# Engineering a nanobody against a DUF721 protein

The target was a DUF721 domain-containing protein from Thermotogota, possibly a single domain of the full protein. Its binding site was a largely helical surface where hydrophobic side chains lay beside charged ones.

Target sequence: MKELREILDELARRNKLFLQIKSRMVLREWERIVGEHVARHTTPFINGNTLVITCDDPIWLMEISFFKDEIKRKFNDLAGIEIVKKVVLKRR

Starting nanobody (VHH): QVQLVETGGGLVQPGGSLRLSCTASGFTVSSQTMTWYRQAPGKQRELVAVISSSEGRTNYTDSVRGRFTISRDNTKNMVYLQMNSLKPEDTAVYYCNVFPSFSWGQGTQVTVSS

The two are predicted to dock like this:
């Protein structure tokens, strides 16, 4: 019979895996979230609860900064749960 | 069919004011993040102002902050850009759009010249 701690650890690992899978599914819809033009110039990835958006053009980074809250909201809406809590922009 | 039509541009002297209008059809502006962009001759199109779909929060590029105000009228399904204290550097074709952007309209020309 499993100890309670072992059961809780197993549920936590399943939840982490679920969120990782869900995040990858939503990231395949990146163009739907930000549009074709922005998507062409950016590469998104999830680190924990942070959506990191990389771009090699500082003009595009400045424009994207105006939409951080909207991008977070659209991501989480597509996920059906709150995965992203923070959006960070990085120059590549 | 989704369409955005910009109006209200014109010739104005420095220090003057204009109000641009954006008429939306095919969708409701109240539920969308709406934007104004501008493009001066020989330059890339740049974002000017944003009004958020949630709580109506606004943001502006630094060069227009304090002079321009974006707003919307949900009963008319329109978005506005009130431009005050206009400068020659504001001369451009102005476009409205939704986020994420789709096809650009013809825009409306604003010319600030003495």
């Amino acid at each position: 019979m499993k100890e309670l701690r072992e059961i809780l650890d197993e549920l936590a690992r399943r939840n982490k895996l679920f969120l990782q899978i869900k995040s990858r599914m939503v990231l395949r819809e990146w163009e739907r979230i930000v549009g074709e033009h922005v998507a062409r110039h950016t590469t998104p990835f999830i680190n924990g609860n942070t959506l990191v958006i990389t771009c090699d053009d500082p003009i595009w980074l400045m424009e994207i900064s105006f939409f951080k809250d909207e991008i977070k909201r659209k991501f989480n809406d597509l996920a059906g749960i709150e995965i992203v809590k923070k959006v960070v922009l990085k120059r590549r | 069919q989704v369409q955005l039509v910009e109006t209200g541009g014109g010739l104005v002297q420095p220090g003057g004011s204009l109000r641009l209008s954006c008429t939306a059809s095919g969708f409701t502006v109240s539920s969308q993040t709406m934007t104004w962009y501008r493009q001066a001759p020989g330059k890339q199109r740049e974002l000017v102002a944003v009004i958020s779909s949630s709580e109506g929060r606004t943001n502006y590029t630094d060069s227009v902050r304090g002079r321009f105000t974006i707003s919307r009228d949900n009963t008319k399904n329109m978005v506005y850009l009130q431009m005050n204290s206009l400068k020659p550097e504001d001369t451009a074709v102005y476009y409205c759009n939704v986020f994420p952007s789709f096809s650009w309209g013809q825009g409306t020309q604003v010319t600030v010249s003495s």

Numbering is sequential along each chain and follows no antibody scheme. All structures and outcomes here were computed predictions, untested by experiment.

In the starting complex, the binder's Thr33, Thr35, Leu47, Val50, Asn59 and Phe99 gathered around target Phe66 and Phe67, while binder Pro100 rested on target Val34 and Gly35. Binder Tyr37 hydrogen-bonded to target Glu63, and binder Arg57 formed a salt bridge with target Asp69. Each variant was built from and compared with the best design so far, called the incumbent.

## 1. F99W

The CDR3 change F99W was predicted to impair binding. Binder Phe99 lay against target Val34, Phe67, Glu70, Ile71 and Lys74, and tryptophan touched the same residues. The larger ring found no new partner, but the contacts did not explain the decline. The starting design remained the incumbent.

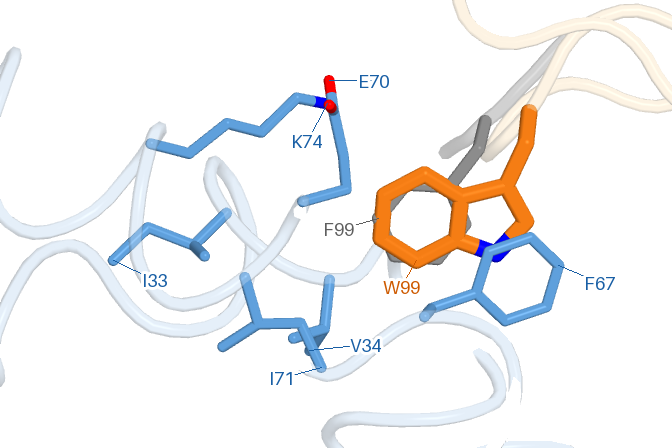
F99W beside target Val34, Phe67, Glu70, Ile71 and Lys74, with the old side chain gray, the new one orange and target residues blue. Only one of the repeated predictions is pictured each time, with dashes for its possible hydrogen bonds; only those that persist from model to model count as bonds in the text.

## 2. V50A and F99L

Pairing V50A in CDR2 with F99L gave a variant predicted to bind far worse. Binder Val50 had touched target Phe66 and Phe67, the latter also a partner of binder Phe99. The variant could not be placed reliably on the target. Shrinking both side chains may have left the phenylalanines poorly covered.

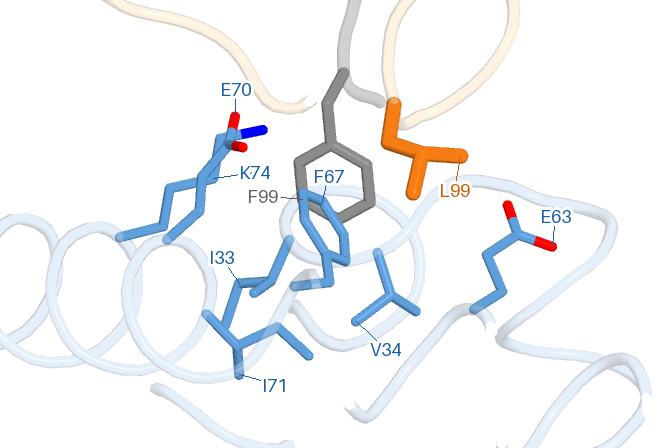
F99L among target Val34, Phe67, Glu70 and Ile71.

## 3. S54P

With S54P in CDR2, predicted binding was about the same. Neither serine nor proline touched the target consistently. Binder Ser53 lost its hydrogen bond to target Glu70, and binder Phe99 its contact with target Lys74, suggesting that neither interaction was essential. The change was not kept.

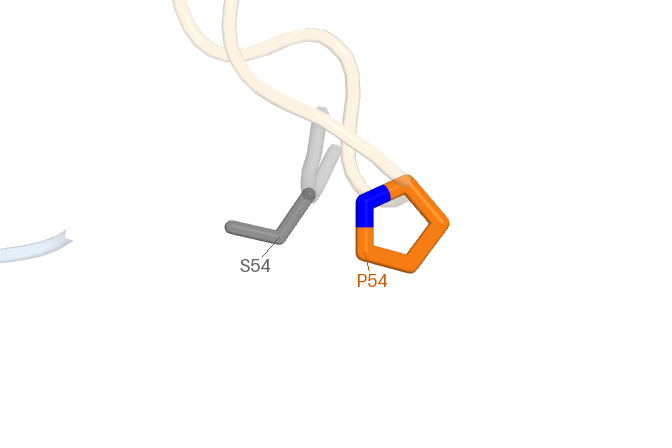
S54P, with no target residue near enough to be drawn.

## 4. T33N, S53T, R57W and F99H

The variant carrying T33N, S53T, R57W and F99H was far inferior by the score. In the incumbent, binder Thr33 and Ser53 hydrogen-bonded to target Glu70. No dependable complex emerged for the variant, but tryptophan could not reproduce the salt bridge to target Asp69, and histidine offered a more polar ring than phenylalanine. Any of the changes might have contributed.

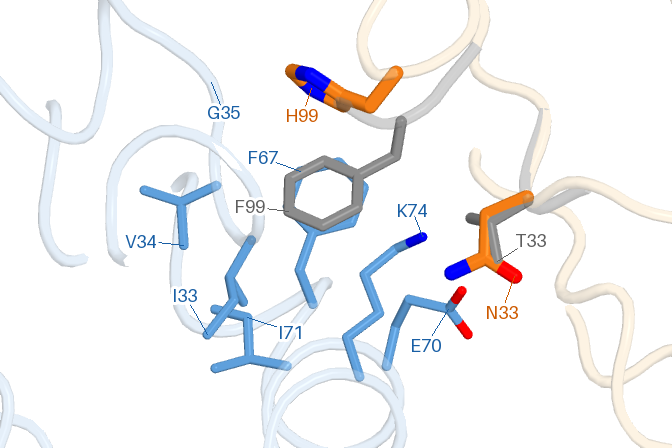
F99H and T33N laid onto the incumbent's pose, near target Val34, Phe67 and Glu70.

## 5. T35L, S53D, F99W and P100A

Together, T35L, S53D, F99W and P100A were predicted to impair binding severely. The binder's position became uncertain, so only the old contacts offered clues. Leucine may have crowded target Phe67, aspartate may have repelled target Glu70, and alanine removed the proline ring that had met target Val34 and Gly35.

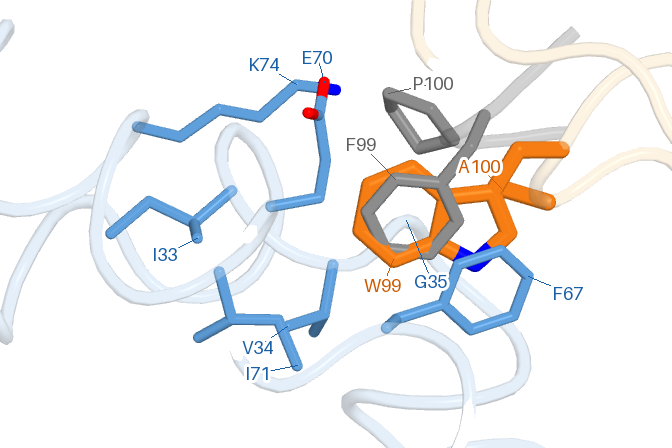
F99W and P100A with target Val34, Gly35 and Phe67.

## 6. T33G and S53F

A variant with T33G in CDR1 and S53F in CDR2 was predicted to bind more weakly. Binder Gly33 only grazed target Phe67 and Glu70, losing threonine's hydrogen bond to the latter. Binder Phe53 leaned on target Glu70 and Arg73, where serine had made hydrogen bonds. Packing also shifted elsewhere, and the added ring apparently failed to make up for the losses.

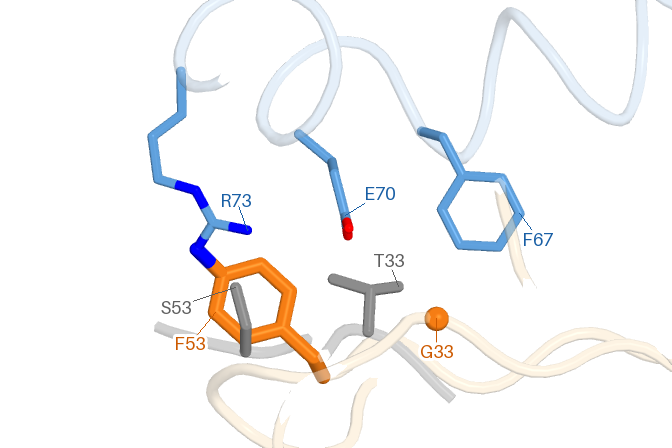
T33G and S53F beside target Phe67, Glu70 and Arg73.

## 7. N59L

N59L, in CDR2, was inferior by the score. Both asparagine and leucine lay against target Phe66. A hydrophobic side chain might seem the natural partner for an aromatic ring, and the unchanged contact left the result unexplained.

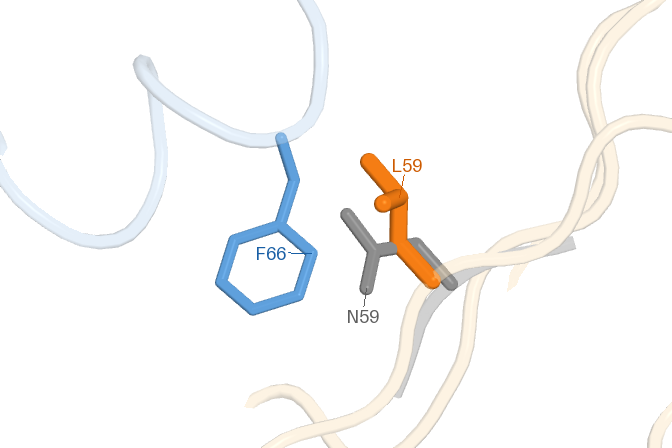
N59L next to target Phe66.

## 8. S53Q

The change S53Q left predicted binding essentially unaltered. Binder Ser53 had hydrogen-bonded to target Glu70 and Arg73, whereas glutamine simply rested against that arginine. Such bonds compete with water and may have been worth little here, or the new packing may have compensated. Serine was retained.

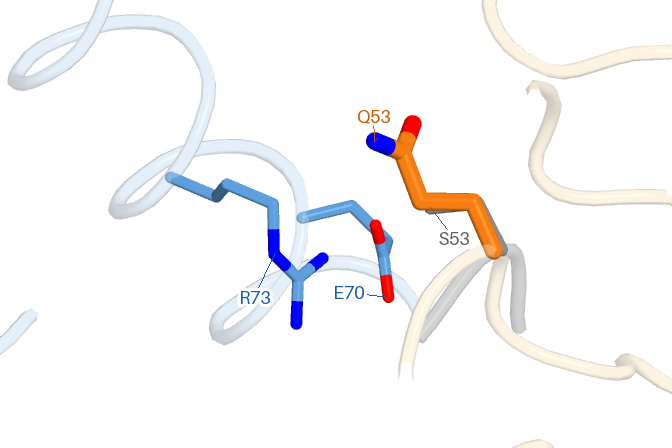
S53Q with target Glu70 and Arg73.

## 9. F99M

With F99M alone, the nanobody was predicted to bind far more weakly. No reliable arrangement of the complex remained. Methionine is hydrophobic but flexible, so the patch around target Phe67 and Ile71 probably needed the broad, rigid face of a ring as well as nonpolar surface.

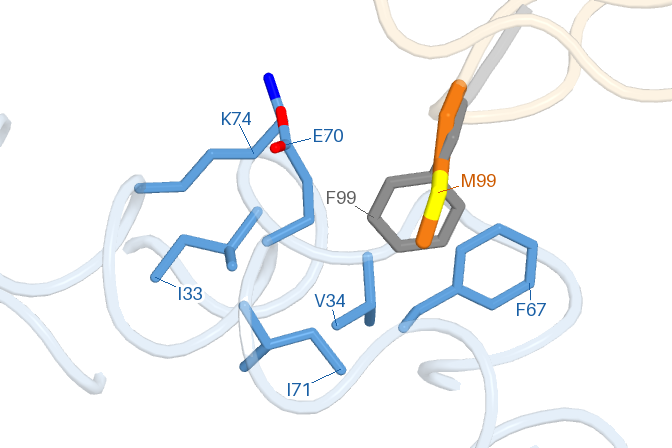
F99M laid onto the incumbent's pose, among target Val34, Phe67 and Ile71.

## 10. T33V, T35S, V50I and S53V

Combining T33V, T35S, V50I and S53V was predicted to impair binding greatly. The original residues had collectively contacted target Phe66, Phe67, Glu70 and Arg73, while the variant's contacts were too uncertain to read. Each change was modest, but removing hydroxyls at binder positions 33 and 53 while reshaping the surface facing the phenylalanines may have carried a cumulative cost.

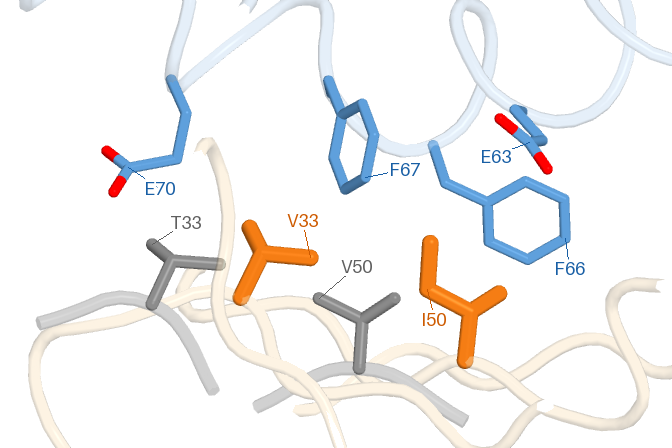
T33V and V50I near target Phe66, Phe67 and Glu70.

## 11. Q32N, T33V, F99W and F102Y

The variant carrying Q32N, T33V, F99W and F102Y was predicted to bind better and became the incumbent. In CDR3, binder Phe102 had made no lasting contact, but tyrosine lay against target His37 and Trp60 and hydrogen-bonded to target Glu63. Binder Val33 kept threonine's packing without its hydrogen bond, binder Trp99 touched only target Val34 and Phe67, and binder position 32 stayed out of contact.

Tyrosine, an aromatic ring with a hydroxyl suited to a carboxylate, was a plausible source of the gain, particularly as F99W alone had been unfavorable. No variant isolated its effect, however.

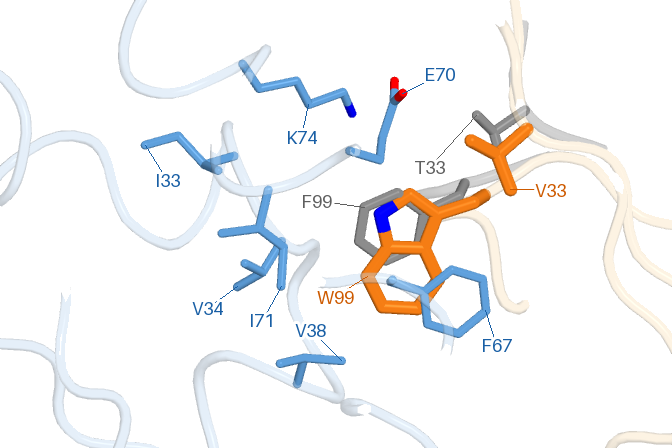
F99W and T33V with target Val34, Phe67 and Glu70.

## 12. V50A and Y102N

Introducing V50A and Y102N made the design inferior by the score. Binder Ala50 still reached target Phe66 but no longer Phe67. Binder Asn102 merely brushed target His37, giving up target Trp60 and Glu63. Both smaller residues covered less of the site, which probably outweighed a hydrogen bond gained between binder Ser53 and target Arg73.

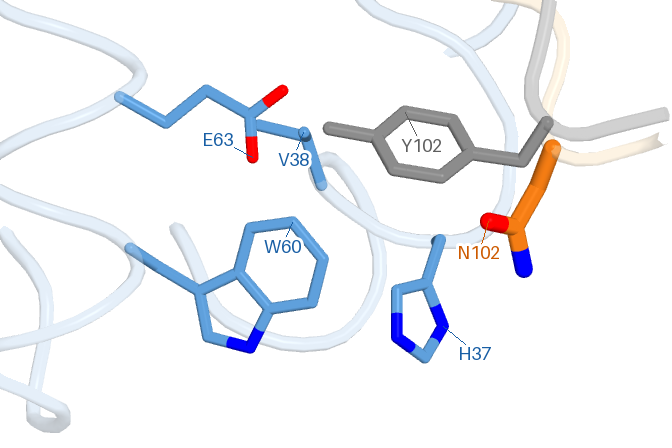
Y102N beside target His37, Trp60 and Glu63.

## 13. T35V

T35V, in CDR1, was level with the incumbent by the score and was not adopted. Valine resembles threonine in shape and met target Phe67 as threonine had, suggesting that the hydroxyl mattered little.

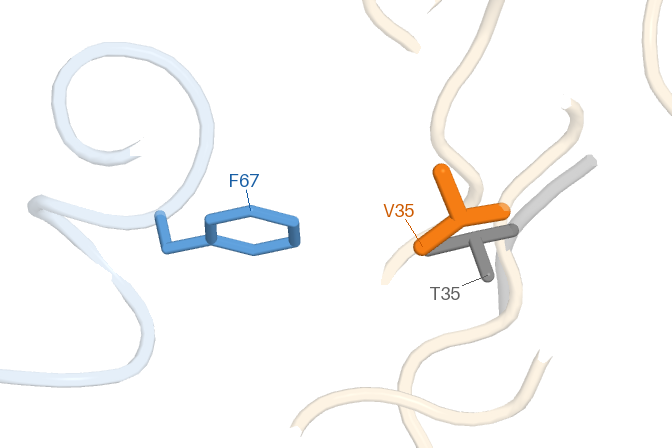
T35V next to target Phe67.

## 14. V50W

With V50W, the nanobody was predicted to bind more tightly, and the change was carried forward. Tryptophan, like valine, contacted target Phe66 and Phe67, and its broad ring probably covered them more fully.

The surrounding interface adjusted. Binder Thr61 replaced binder Asn59 against target Phe66, and binder Tyr102 added packing against target Glu63. Meanwhile, binder Val33 lost contact with target Phe67, as did binder Trp99 with target Val34.

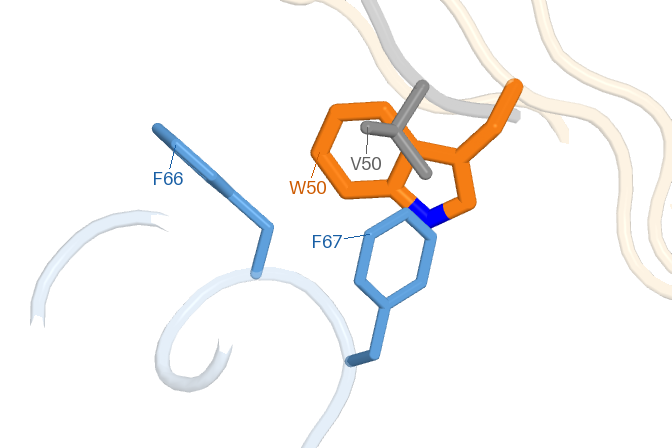
V50W beside target Phe66 and Phe67.

## 15. S54P and E55D

The CDR2 changes S54P and E55D were predicted to improve binding, and both entered the incumbent. Binder Pro54 lay against target Arg73, where serine had made no steady contact, and binder Ser52 gained a hydrogen bond to target Glu70. Neither acid at binder position 55 engaged the target. Because S54P alone had been neutral in the starting design, any benefit from stiffening the loop presumably depended on E55D or the other accumulated changes.

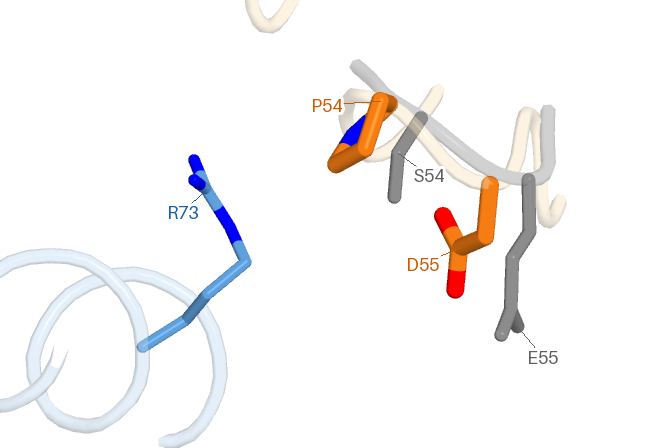
S54P and E55D with target Arg73.

## 16. W50S, P54K, R57Y and P100L

The combination of W50S, P54K, R57Y and P100L was predicted to bind far worse. Binder Ser50 still touched target Phe66 and Phe67, but had much less surface to offer. Binder Lys54 left target Arg73 and only skimmed target Asp77, while binder Tyr57 lost the salt bridge to target Asp69. Binder Leu100 kept target Val34 and exchanged Gly35 for Val38. New contacts, including a hydrogen bond from binder Asn59 to the backbone of target Phe66, evidently did not compensate.

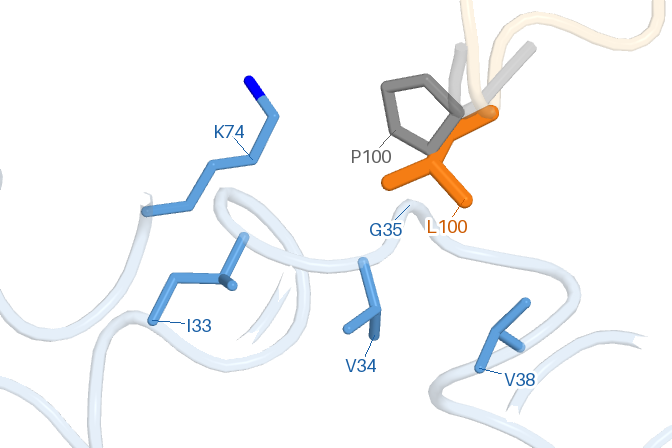
P100L near target Val34, Gly35 and Val38.

## 17. S52R, P54V, R57D and Y102N

By the score, the variant with S52R, P54V, R57D and Y102N was far inferior. Binder Arg52 lost serine's hydrogen bond to target Glu70 and brought positive charge close to target Arg73, which binder Val54 still touched. Binder Asp57 could not pair with the likewise negative target Asp69. Binder Asn102 traded tyrosine's contacts for a backbone hydrogen bond with target His37. Mismatched charges and lost aromatic packing were both plausible causes.

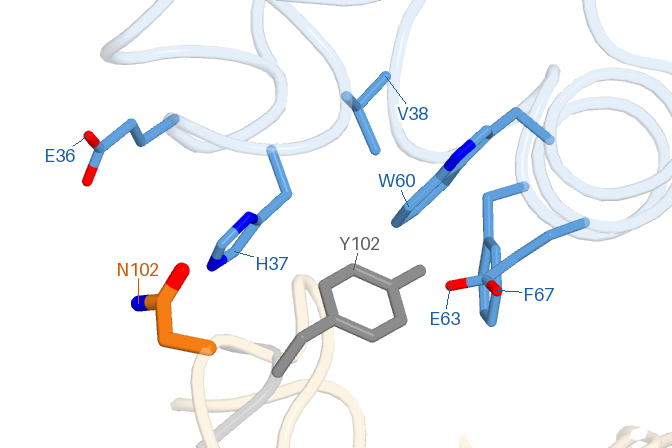
Y102N among target His37, Val38, Trp60 and Glu63.

## 18. W99L

The single change W99L was predicted to impair binding severely. In this incumbent, binder Trp99 contacted target Phe67, Glu70, Ile71 and Lys74. Leucine instead met target Val38, Glu63 and Phe67, and the whole binder shifted. Binder Thr35, Tyr37 and Leu47 lost their packing against target Phe67, Glu63 and Phe66, respectively, suggesting that the large ring helped to set the nanobody's orientation.

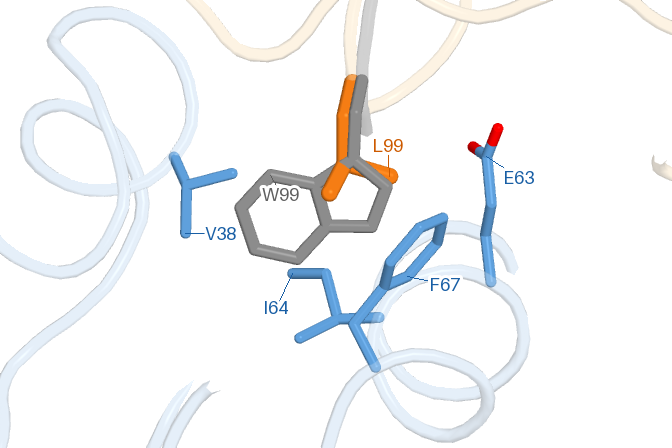
W99L with the old binder laid onto the new pose, beside target Val38, Glu63, Ile64 and Phe67.

## 19. W99R and Y102N

With W99R and Y102N, the nanobody was predicted to bind far more weakly. Its placement on the target was unresolved. The changes removed the rings facing target Phe67 and Trp60, and arginine may also have been unwelcome near target Ile71 and the positively charged Lys74.

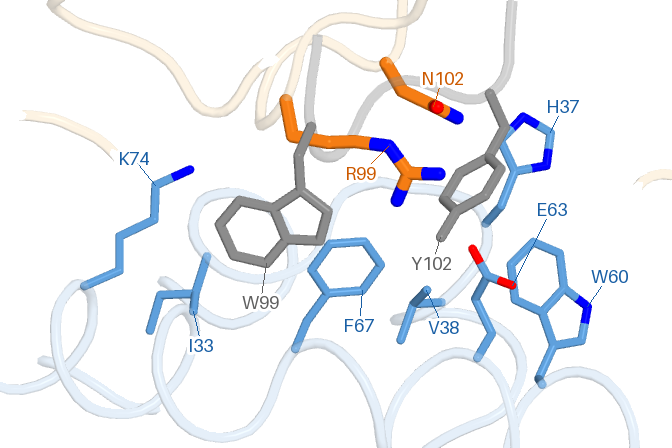
W99R and Y102N laid onto the incumbent's pose, near target His37, Trp60, Glu63, Phe67 and Lys74.

## The final design

The best design was variant 15, which carried Q32N, T33V, V50W, S54P, E55D, F99W and F102Y. It was predicted to bind far better than the starting nanobody, and its interface was modelled with confidence.

Final sequence: QVQLVETGGGLVQPGGSLRLSCTASGFTVSSNVMTWYRQAPGKQRELVAWISSPDGRTNYTDSVRGRFTISRDNTKNMVYLQMNSLKPEDTAVYYCNVWPSYSWGQGTQVTVSS

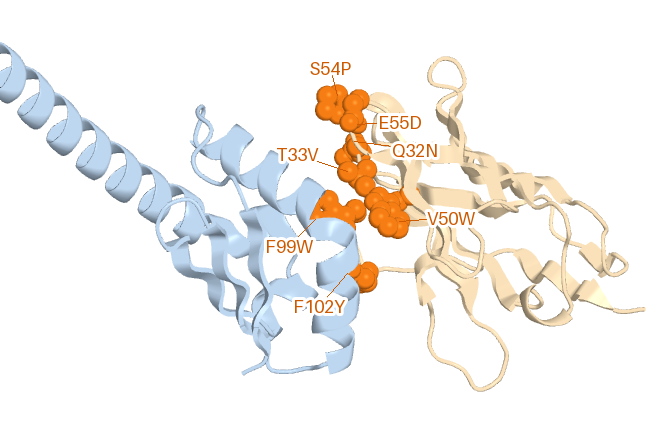
The final complex, with the target pale blue, the binder pale orange and side chains that differ from the start as orange spheres.

## What the target wanted from a binder

The predictions favored aromatic coverage of target Phe66 and Phe67, supplied by binder Trp50 and Trp99 with support from Leu47 and a compact threonine or valine at position 35. Binder position 99 appeared to need a large aromatic ring, although tryptophan succeeded only alongside other changes. Tyrosine at binder position 102 extended the interface to target His37 and Trp60, and joined framework Tyr37 of the binder in hydrogen bonding to target Glu63.

Along the charged part of the site, the favored design paired binder Arg57 with target Asp69, binder Ser52 with target Glu70, and binder Pro54 with target Arg73. The predictions disfavored leucine or methionine at binder position 99 and leucine at 59. On the less direct evidence of combined changes, they also argued against very small residues at binder position 50, asparagine at 102, and CDR2 charges that matched those of the facing target residues.